# Antibody Fv design against a NifU homolog

The target, a NifU homolog involved in Fe-S cluster formation from Alphaproteobacteria: MTELYNTDILRWTTRIPHTERLQVADATVTKTSRICGSRISADARVQNGVITEFGQEVKACALGQATAAIVGQHVIGLSEDELTDIAARFRHMVKTGEADFPAKWADLALLAPVWEHPGRHGSVMLPFEVLEGLFAEIDTHR

The starting Fv, with each chain numbered sequentially: VH: QVQLQESGPGLVKPSQTLSLTCSFSGFSLSNPQYGVGWIRQPSGKGLEWLAHIDSDNDKKYNPSLKSRLTISKDTSKNQVSLKITSVTAADTAVYFCARRVWLLDTFVDWGQGTLVTVSS VL: DIQMTQSTSSLSASVGDRVTITCRASQDIGYDLSWYQQKPGKAVKLLIYYASILHSGVPSRFSGSGSGTDYTLTISSLQQEDFATYFCLQFHDYPFTFGQGTKLEIK

The two are predicted to dock like this:
């Protein structure tokens, strides 16, 4: 096992939640990493500014799958303001290796070693890009 | 149990199109985790990646052969096809198909290979 | 294109020996490397993925290590069935490229 591909990361890849797509959704988006071809499609329903229902389909390497699993644990009840804060912290960690997350999101720090692997940055960002896209689509249709 | 098997013409004349089919069982290309790729090996030489296709129909080609290659899939038949146009003696090789697994980000299960000879 | 170099084309060893096969990348590929075993008349077999993770069903005498540009496959105690050619593959960037292969001969 390496620092990046360790037992904890591999365990997370088995725990991707919300893998049934929604039949009725307020928004649906697809994001693709152009370099590696990783792809996440997701559906959301939003009530009172938070996600109440979520579905996704994940095509990604182990790091992307682990990120989708960690993020997916917290999507129900997620507001755009909380997403904006956590995504900024995650982007900072991907650039610098410095992890600074609230206790709720602490497992994202497992991905800190990815900062030395630029080819993997796109894959680990997809779960955040999908959520950002879902809120953006909902905002334009209100 | 995952199995893949290549089929091809055996002998092809220069300038013609080489058509290969990979038939597989034990997995489906309806699953976003999987793809199928083609790799070739000239006699006594190393392996060369040619192309792969994912469940969502995303395709990647080796740029050294890109204008000559076409990969396609038939999910319901569990088949992936590769065409190579304008073949020359340099295309003589054993051709393998292999299952790509996104979690491992590599080719996991391989067929036995099929020899294709390009000769007048 | 990323070039993968296996500097040793052929290697002879005895049963029980510790064998090391090397692979060098022309640029930093992180852990984006797999090792394969090829025997005459057999399907190619995956041994190692992500540079060091042993594939299911592969004997524990096989191990992989390295990151960046230098990678090794180690067989801790060589067995008769390990006579084969060994290839590395990088999957860091397209086109995917293989090393030239190292043929392991057992005497």
């Amino acid at each position: 096992m390496t620092e990046l591909y360790n037992t904890d990361i591999l365990r997370w890849t088995t725990r991707i939640p919300h893998t049934e797509r929604l039949q009725v959704a307020d928004a649906t988006v697809t994001k693709t990493s152009r370099i590696c071809g990783s792809r996440i499609s997701a559906d959301a329903r939003v009530q009172n500014g938070v996600i109440t229902e979520f579905g996704q389909e994940v095509k990604a390497c182990a790091l992307g799958q682990a990120t989708a699993a960690i993020v997916g644990q917290h999507v129900i009840g997620l507001s755009e303001d909380e997403l904006t804060d956590i995504a900024a912290r995650f982007r900072h960690m991907v650039k610098t290796g410095e992890a600074d997350f609230p206790a709720k999101w602490a497992d994202l720090a497992l991905l800190a070693p990815v900062w030395e692997h630029p080819g993997r940055h796109g894959s680990v960002m997809l779960p955040f890009e999908v959520l950002e896209g879902l809120f953006a689509e909902i905002d334009t249709h209100r | 149990q995952v199995q893949l098997q290549e089929s091809g013409p055996g002998l092809v004349k220069p300038s013609q199109t080489l058509s290969l089919t990979c038939s597989f069982s034990g997995f489906s290309l309806s699953n976003p985790q999987y793809g199928v790729g083609w790799i070739r090996q000239p006699s006594g030489k190393g392996l060369e990646w040619l192309a792969h296709i994912d469940s969502d129909n995303d395709k990647k080609y080796n740029p050294s052969l890109k204008s000559r290659l076409t990969i396609s899939k038939d999910t319901s038949k569990n088949q992936v096809s590769l065409k190579i146009t304008s073949v020359t003696a340099a295309d003589t090789a054993v051709y393998f198909c292999a299952r790509r697994v996104w979690l491992l980000d590599t080719f996991v299960d391989w067929g036995q290979g099929t020899l294709v000879t390009v000769s007048s | 294109d990323i070039q993968m170099t296996q500097s040793t084309s052929s290697l002879s060893a005895s049963v029980g020996d510790r064998v090391t096969i090397t692979c060098r990348a022309s640029q930093d590929i992180g852990y984006d490397l797999s090792w394969y075993q090829q025997k005459p008349g057999k399907a190619v077999k995956l041994l190692i993925y992500y540079a060091s993770i042993l594939h299911s069903g592969v004997p524990s005498r096989f191990s992989g290590s390295g990151s960046g540009t230098d990678y090794t496959l180690t067989i801790s105690s060589l067995q008769q069935e390990d006579f084969a050619t060994y290839f590395c593959l990088q999957f860091h960037d397209y086109p995917f490229t293989f090393g030239q292969g190292t043929k392991l001969e057992i005497k």

All structures were modelled, and all effects on binding were predicted from them rather than measured.

Mutant 1. The edit was Y to F at light-chain position 50 in CDR-L2, where the tyrosine rested against target Y5 and A62 and hydrogen-bonded to the A62 backbone. The mutant came out far behind the starting design in the prediction and was dropped. It could not be placed reliably on the target. Phenylalanine lacks only the hydroxyl, so that group's hydrogen bond was probably an important anchor.

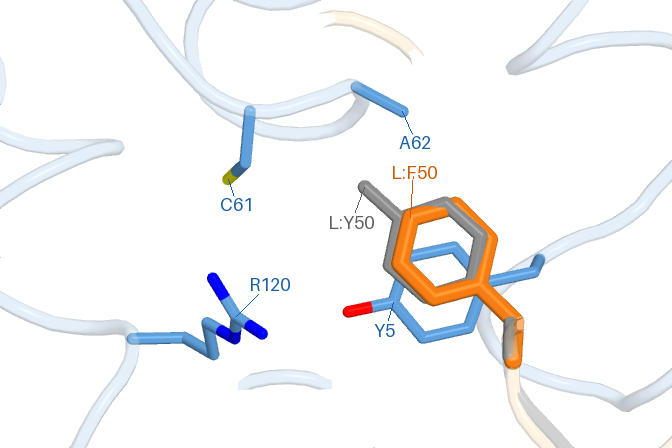
Light-chain Y to F at position 50, overlaid on the earlier pose near target Y5, C61, A62 and R120, with the old side chain gray, the new one orange and target residues blue. Here and below, any dashes link polar atoms that lie close in one sampled model; the discussion ignores those that don't recur across predictions.

Mutant 2. Light-chain S52 in CDR-L2, which only grazed target M1 and T2, became A. The prediction put this mutant ahead, and it became the working design. Alanine grazed the same residues, so the contacts did not explain the gain.

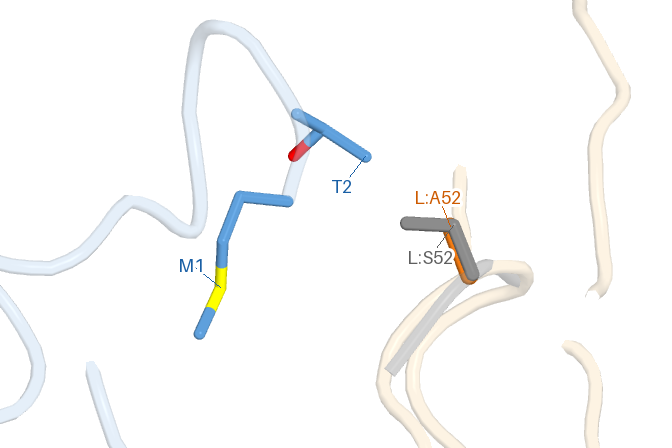
Light-chain S to A at position 52, beside target M1 and T2.

Mutant 3. The same lightly engaged site was changed again, from A to K at light-chain position 52. This came out far behind in the prediction, and alanine stayed. Lysine formed a salt bridge with target E3, but light-chain Y31 lost target T2 and light-chain I53 lost target M1. The long side chain may have displaced the target's N-terminus, costing more than the charge pair returned.

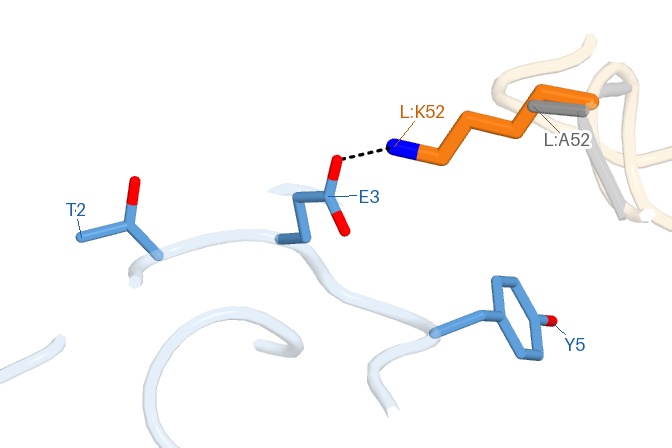
Light-chain A to K at position 52, with target T2, E3 and Y5.

Mutant 4. Two edits were combined: P to V at heavy-chain position 32 in CDR-H1, and D to N at light-chain position 32 in CDR-L1. The proline had lain against target E57, and the aspartate had formed a salt bridge with target R120. The mutant came out level in the prediction and was not kept. Valine reached along the target strand from E57 to K59, while asparagine held R120 by a neutral hydrogen bond. Broader packing may have offset the lost charge pair, or neither edit mattered much.

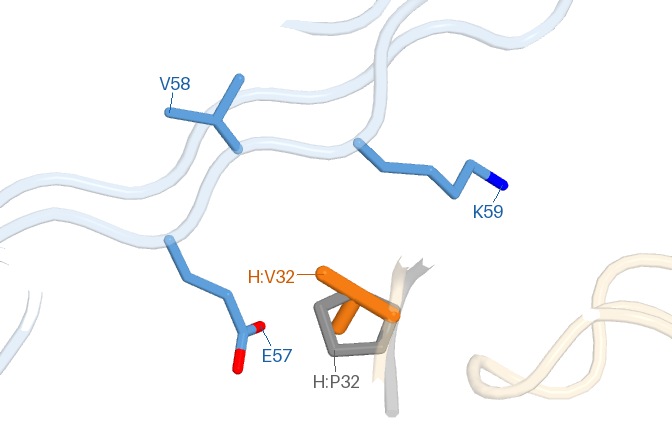
Heavy-chain P to V at position 32, against target E57, V58 and K59.

Mutant 5. Both edits of mutant 4 were repeated, along with H to Y at light-chain position 92 and D to K at light-chain position 93. Neither of these CDR-L3 residues had held a lasting target contact. The combination came out ahead in the prediction, and all four edits entered the working design. Light-chain Y92 lay against target G119, hydrogen-bonded to its backbone, and bonded to target R120 through its own backbone, as light-chain F91 now did too. Light-chain N32 switched to target Y5, and light-chain K93 just reached target I35. Comparison with mutant 4 suggested that the CDR-L3 pair supplied the gain by engaging the G119 loop, though the two edits were not separated.

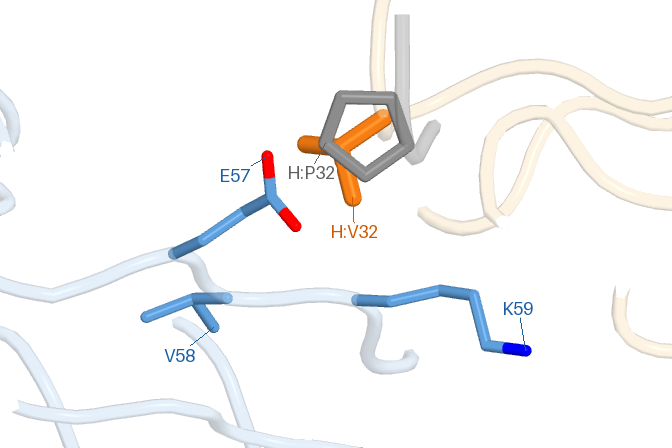
Heavy-chain P to V at position 32 in mutant 5, with target E57, V58 and K59.

Mutant 6. The heavy-chain edits were V to Y at position 32 and W to M at position 102; the light-chain edits were A to Y at position 52 and F to E at position 91. The valine had covered target E57 to K59, and the CDR-H3 tryptophan target G37, S38, K59 and A60. The alanine had brushed target T2, and the phenylalanine's backbone had bonded to target R120. In the prediction the mutant fell far behind, and it was discarded. No dependable binding mode emerged. Losing the broad indole ring was one plausible cause, but crowding or the new charge could also have contributed.

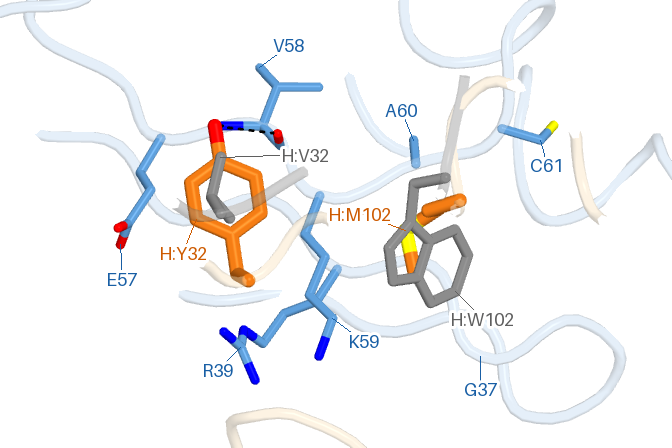
Heavy-chain W to M at position 102 and V to Y at position 32, with target G37, R39 and E57 to C61.

Mutant 7. The edit was R to Y at heavy-chain position 100, a CDR-H3 residue in only marginal contact with target C36. It came out far behind in the prediction, so arginine remained. Tyrosine found no stable partner on the target, heavy-chain V32 lost target V58, and light-chain Y92 lost its backbone bond to target R120. Losses in both chains suggested that the arginine helped to shape the binding loops.

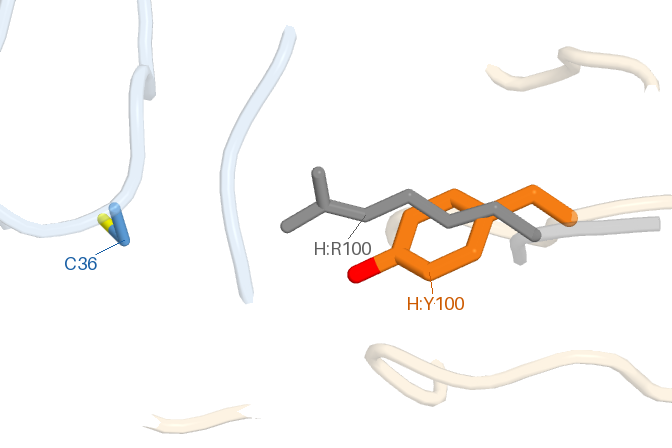
Heavy-chain R to Y at position 100, near target C36.

Mutant 8. This paired D to N at heavy-chain position 105 in CDR-H3 with F to Y at light-chain position 96 in CDR-L3. The aspartate had sat against target C61 and formed a salt bridge with target R120; the phenylalanine had no regular target contact. The prediction placed the pair behind the working design, and neither was kept. Asparagine only skimmed C61 and R120, and tyrosine gained nothing. Heavy-chain V32 also lost target V58, heavy-chain D54 its packing with target K59, and light-chain F91 its bond to R120. Neutralizing the acid facing R120 was the likelier cause, although it was not tested alone.

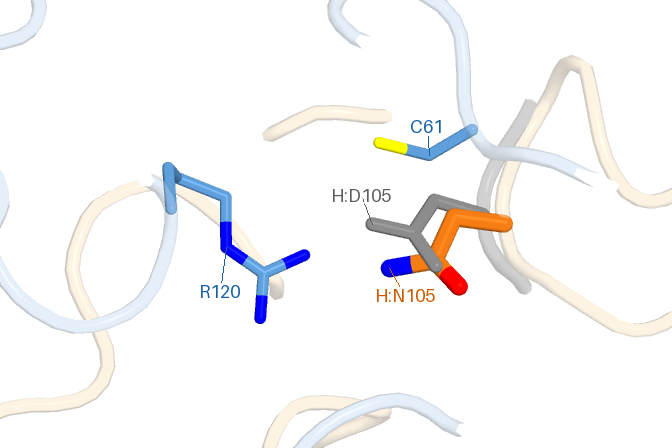
Heavy-chain D to N at position 105, with target C61 and R120.

Mutant 9. The heavy chain received D to Y at position 56 and R to Q at position 100, and the light chain Y to H at position 50 and Y to F at position 92. The CDR-H2 aspartate had formed salt bridges with target R39 and K59, and the arginine had grazed target C36. The tyrosines had hydrogen-bonded to the backbone of target A62 and G119, respectively. The mutant came out far behind in the prediction and was set aside. Its placement on the target was uncertain, probably because several polar anchors went at once.

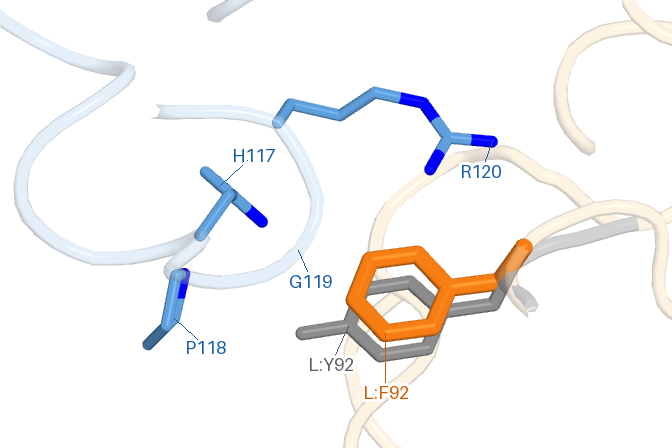
Light-chain Y to F at position 92, overlaid on the earlier pose beside target H117, P118, G119 and R120.

Mutant 10. Two heavy-chain residues without persistent target contacts were changed: K to R at position 60 in CDR-H2 and L to Y at position 104 in CDR-H3. The predicted result was about even, leaving the working design unchanged. Arginine just reached target R34 and G37, while tyrosine made no lasting contact. Both sites seemed too peripheral to add much.

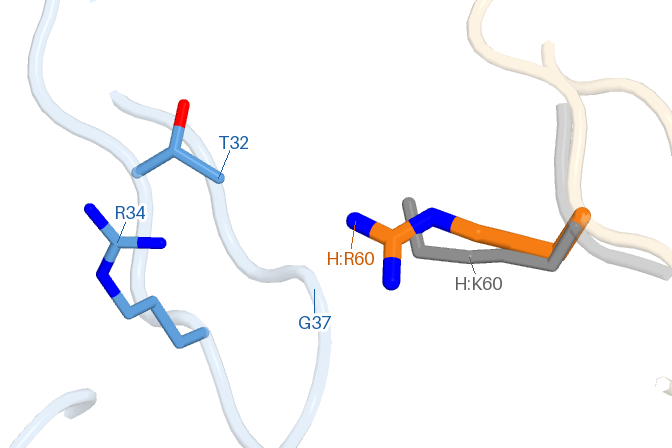
Heavy-chain K to R at position 60, near target T32, R34 and G37.

Mutant 11. The edits were L to D at heavy-chain position 103 and, in the light chain, G to L at position 30, Y to L at position 50 and Y to N at position 94. Heavy-chain L103 had nestled against the target's helical residues T13 and A62, and light-chain Y50 had engaged target Y5 and A62. Light-chain G30 had skirted target H117, and light-chain Y94 target I35 to G37. Far behind in the prediction, this mutant was dropped. The modelling did not settle on a complex. Removing the Y50 hydroxyl might have sufficed, as in mutant 1, and a charge in the leucine's snug site may have added to the cost.

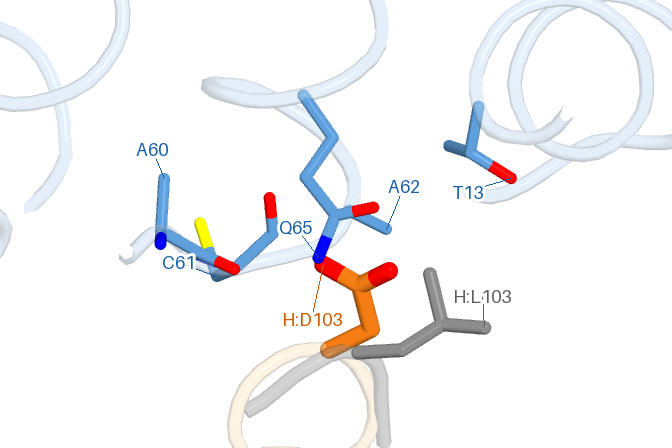
Heavy-chain L to D at position 103, overlaid on the earlier pose with target T13, A60, C61, A62 and Q65.

Mutant 12. The L to Y edit at heavy-chain position 104 was made alone, at a site with no sustained target contact. It came out level in the prediction and was not adopted. Tyrosine also left the target unengaged, suggesting that the arginine in mutant 10 had been roughly neutral too.

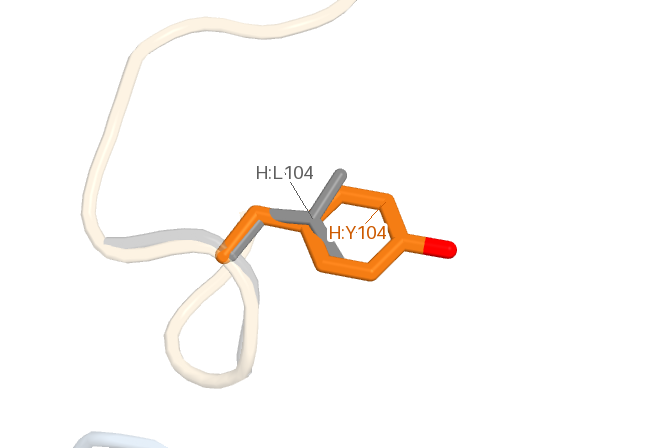
Heavy-chain L to Y at position 104, with no target residue near enough to draw.

Mutant 13. The heavy-chain edits were D to L at position 54 and W to F at position 102; the light-chain edits were G to L at position 30 and Y to W at position 94. The aspartate had paired with target K59, and the tryptophan had spanned target G37, S38, K59 and A60. The glycine lay at the edge of target H117, and the tyrosine at the edge of target I35 to G37. The prediction left the mutant far behind, and it was not kept. It had no trustworthy docked structure. The lost salt bridge and smaller CDR-H3 ring were both suspects, but neither was isolated.

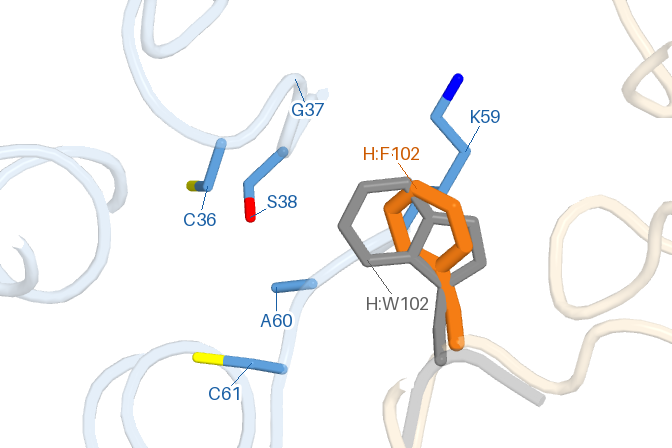
Heavy-chain W to F at position 102, with target C36, G37, S38, K59, A60 and C61.

Mutant 14. Two CDR-L3 edits were made: F to L at light-chain position 91, whose backbone bonded to target R120, and K to Y at light-chain position 93, which had brushed target I35. The mutant came out ahead in the prediction and became the working design. Leucine kept the backbone bond, and tyrosine settled against target I35 and G119. Light-chain Y92 gained packing with target H117 and R120, and heavy-chain D56 with target R39. An aromatic ring bridging the two target loops was a plausible reason, though leucine may have helped CDR-L3 fit.

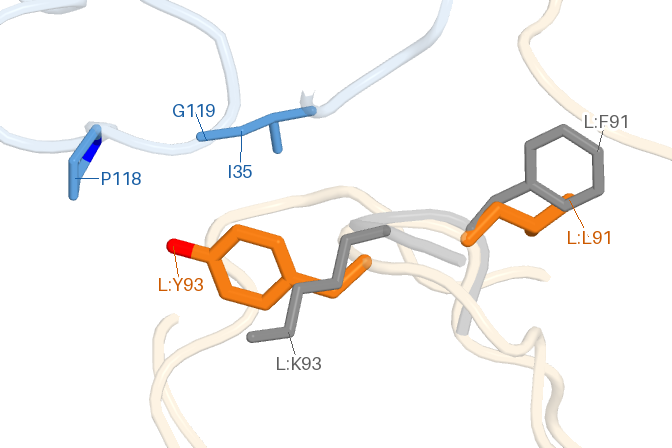
Light-chain K to Y at position 93 and F to L at position 91, with target I35, P118 and G119.

Mutant 15. The edit was W to T at heavy-chain position 102, whose ring lay across target G37, S38, K59 and A60. This came out far behind in the prediction, and tryptophan was retained. No reliable bound arrangement was found. Threonine was probably too small to cover this patch, where glycine, serine and alanine leave room for a broad, flat ring.

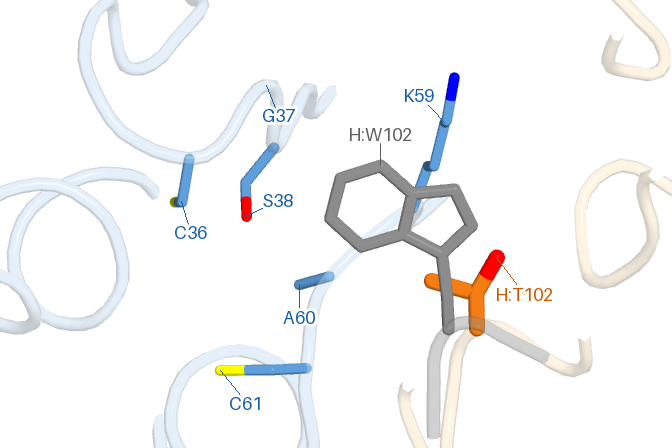
Heavy-chain W to T at position 102, with target C36, G37, S38, K59, A60 and C61.

The best design was mutant 14, which came out far ahead of the start in the prediction, with a confidently modelled interface. It carried P to V at heavy-chain position 32 and, in the light chain, D to N at position 32, S to A at position 52, F to L at position 91, H to Y at position 92 and D to Y at position 93.

Its sequence was: VH: QVQLQESGPGLVKPSQTLSLTCSFSGFSLSNVQYGVGWIRQPSGKGLEWLAHIDSDNDKKYNPSLKSRLTISKDTSKNQVSLKITSVTAADTAVYFCARRVWLLDTFVDWGQGTLVTVSS VL: DIQMTQSTSSLSASVGDRVTITCRASQDIGYNLSWYQQKPGKAVKLLIYYAAILHSGVPSRFSGSGSGTDYTLTISSLQQEDFATYFCLQLYYYPFTFGQGTKLEIK

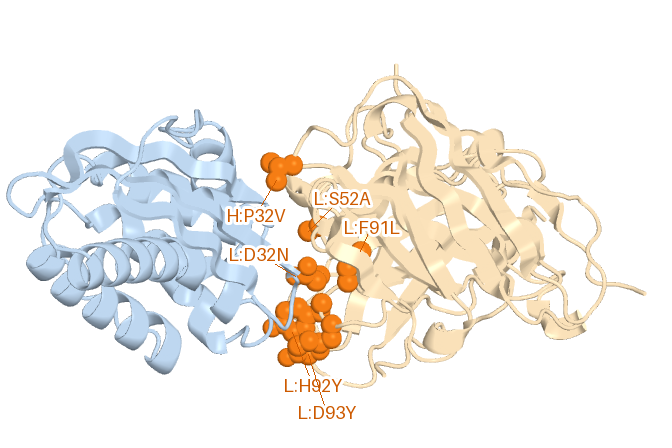
The final complex, with the target pale blue, the binder pale orange and side chains that differ from the start as orange spheres.

On the heavy chain, the predictions favored tryptophan at position 102 over the target's G37 and A60 patch, and arginine at position 100, apparently as loop support. They also favored designs that kept D54, D56 and D58 around target K59, D105 facing target R120, L103 against target T13 and A62, and Q33 bonded to target V58 and Q65, although none of these was tested alone.

On the light chain, they favored tyrosine at position 50 for the target A62 backbone, and a small residue at position 52, leaving Y31 and I53 against the target's N-terminus. Tyrosines at positions 92 and 93, introduced alongside other edits, suited the target's I35 and H117 to R120 loops. The changes to avoid were removing the light-chain Y50 hydroxyl, shrinking heavy-chain W102, stripping the heavy-chain acids, and gaining a salt bridge at the expense of neighboring packing.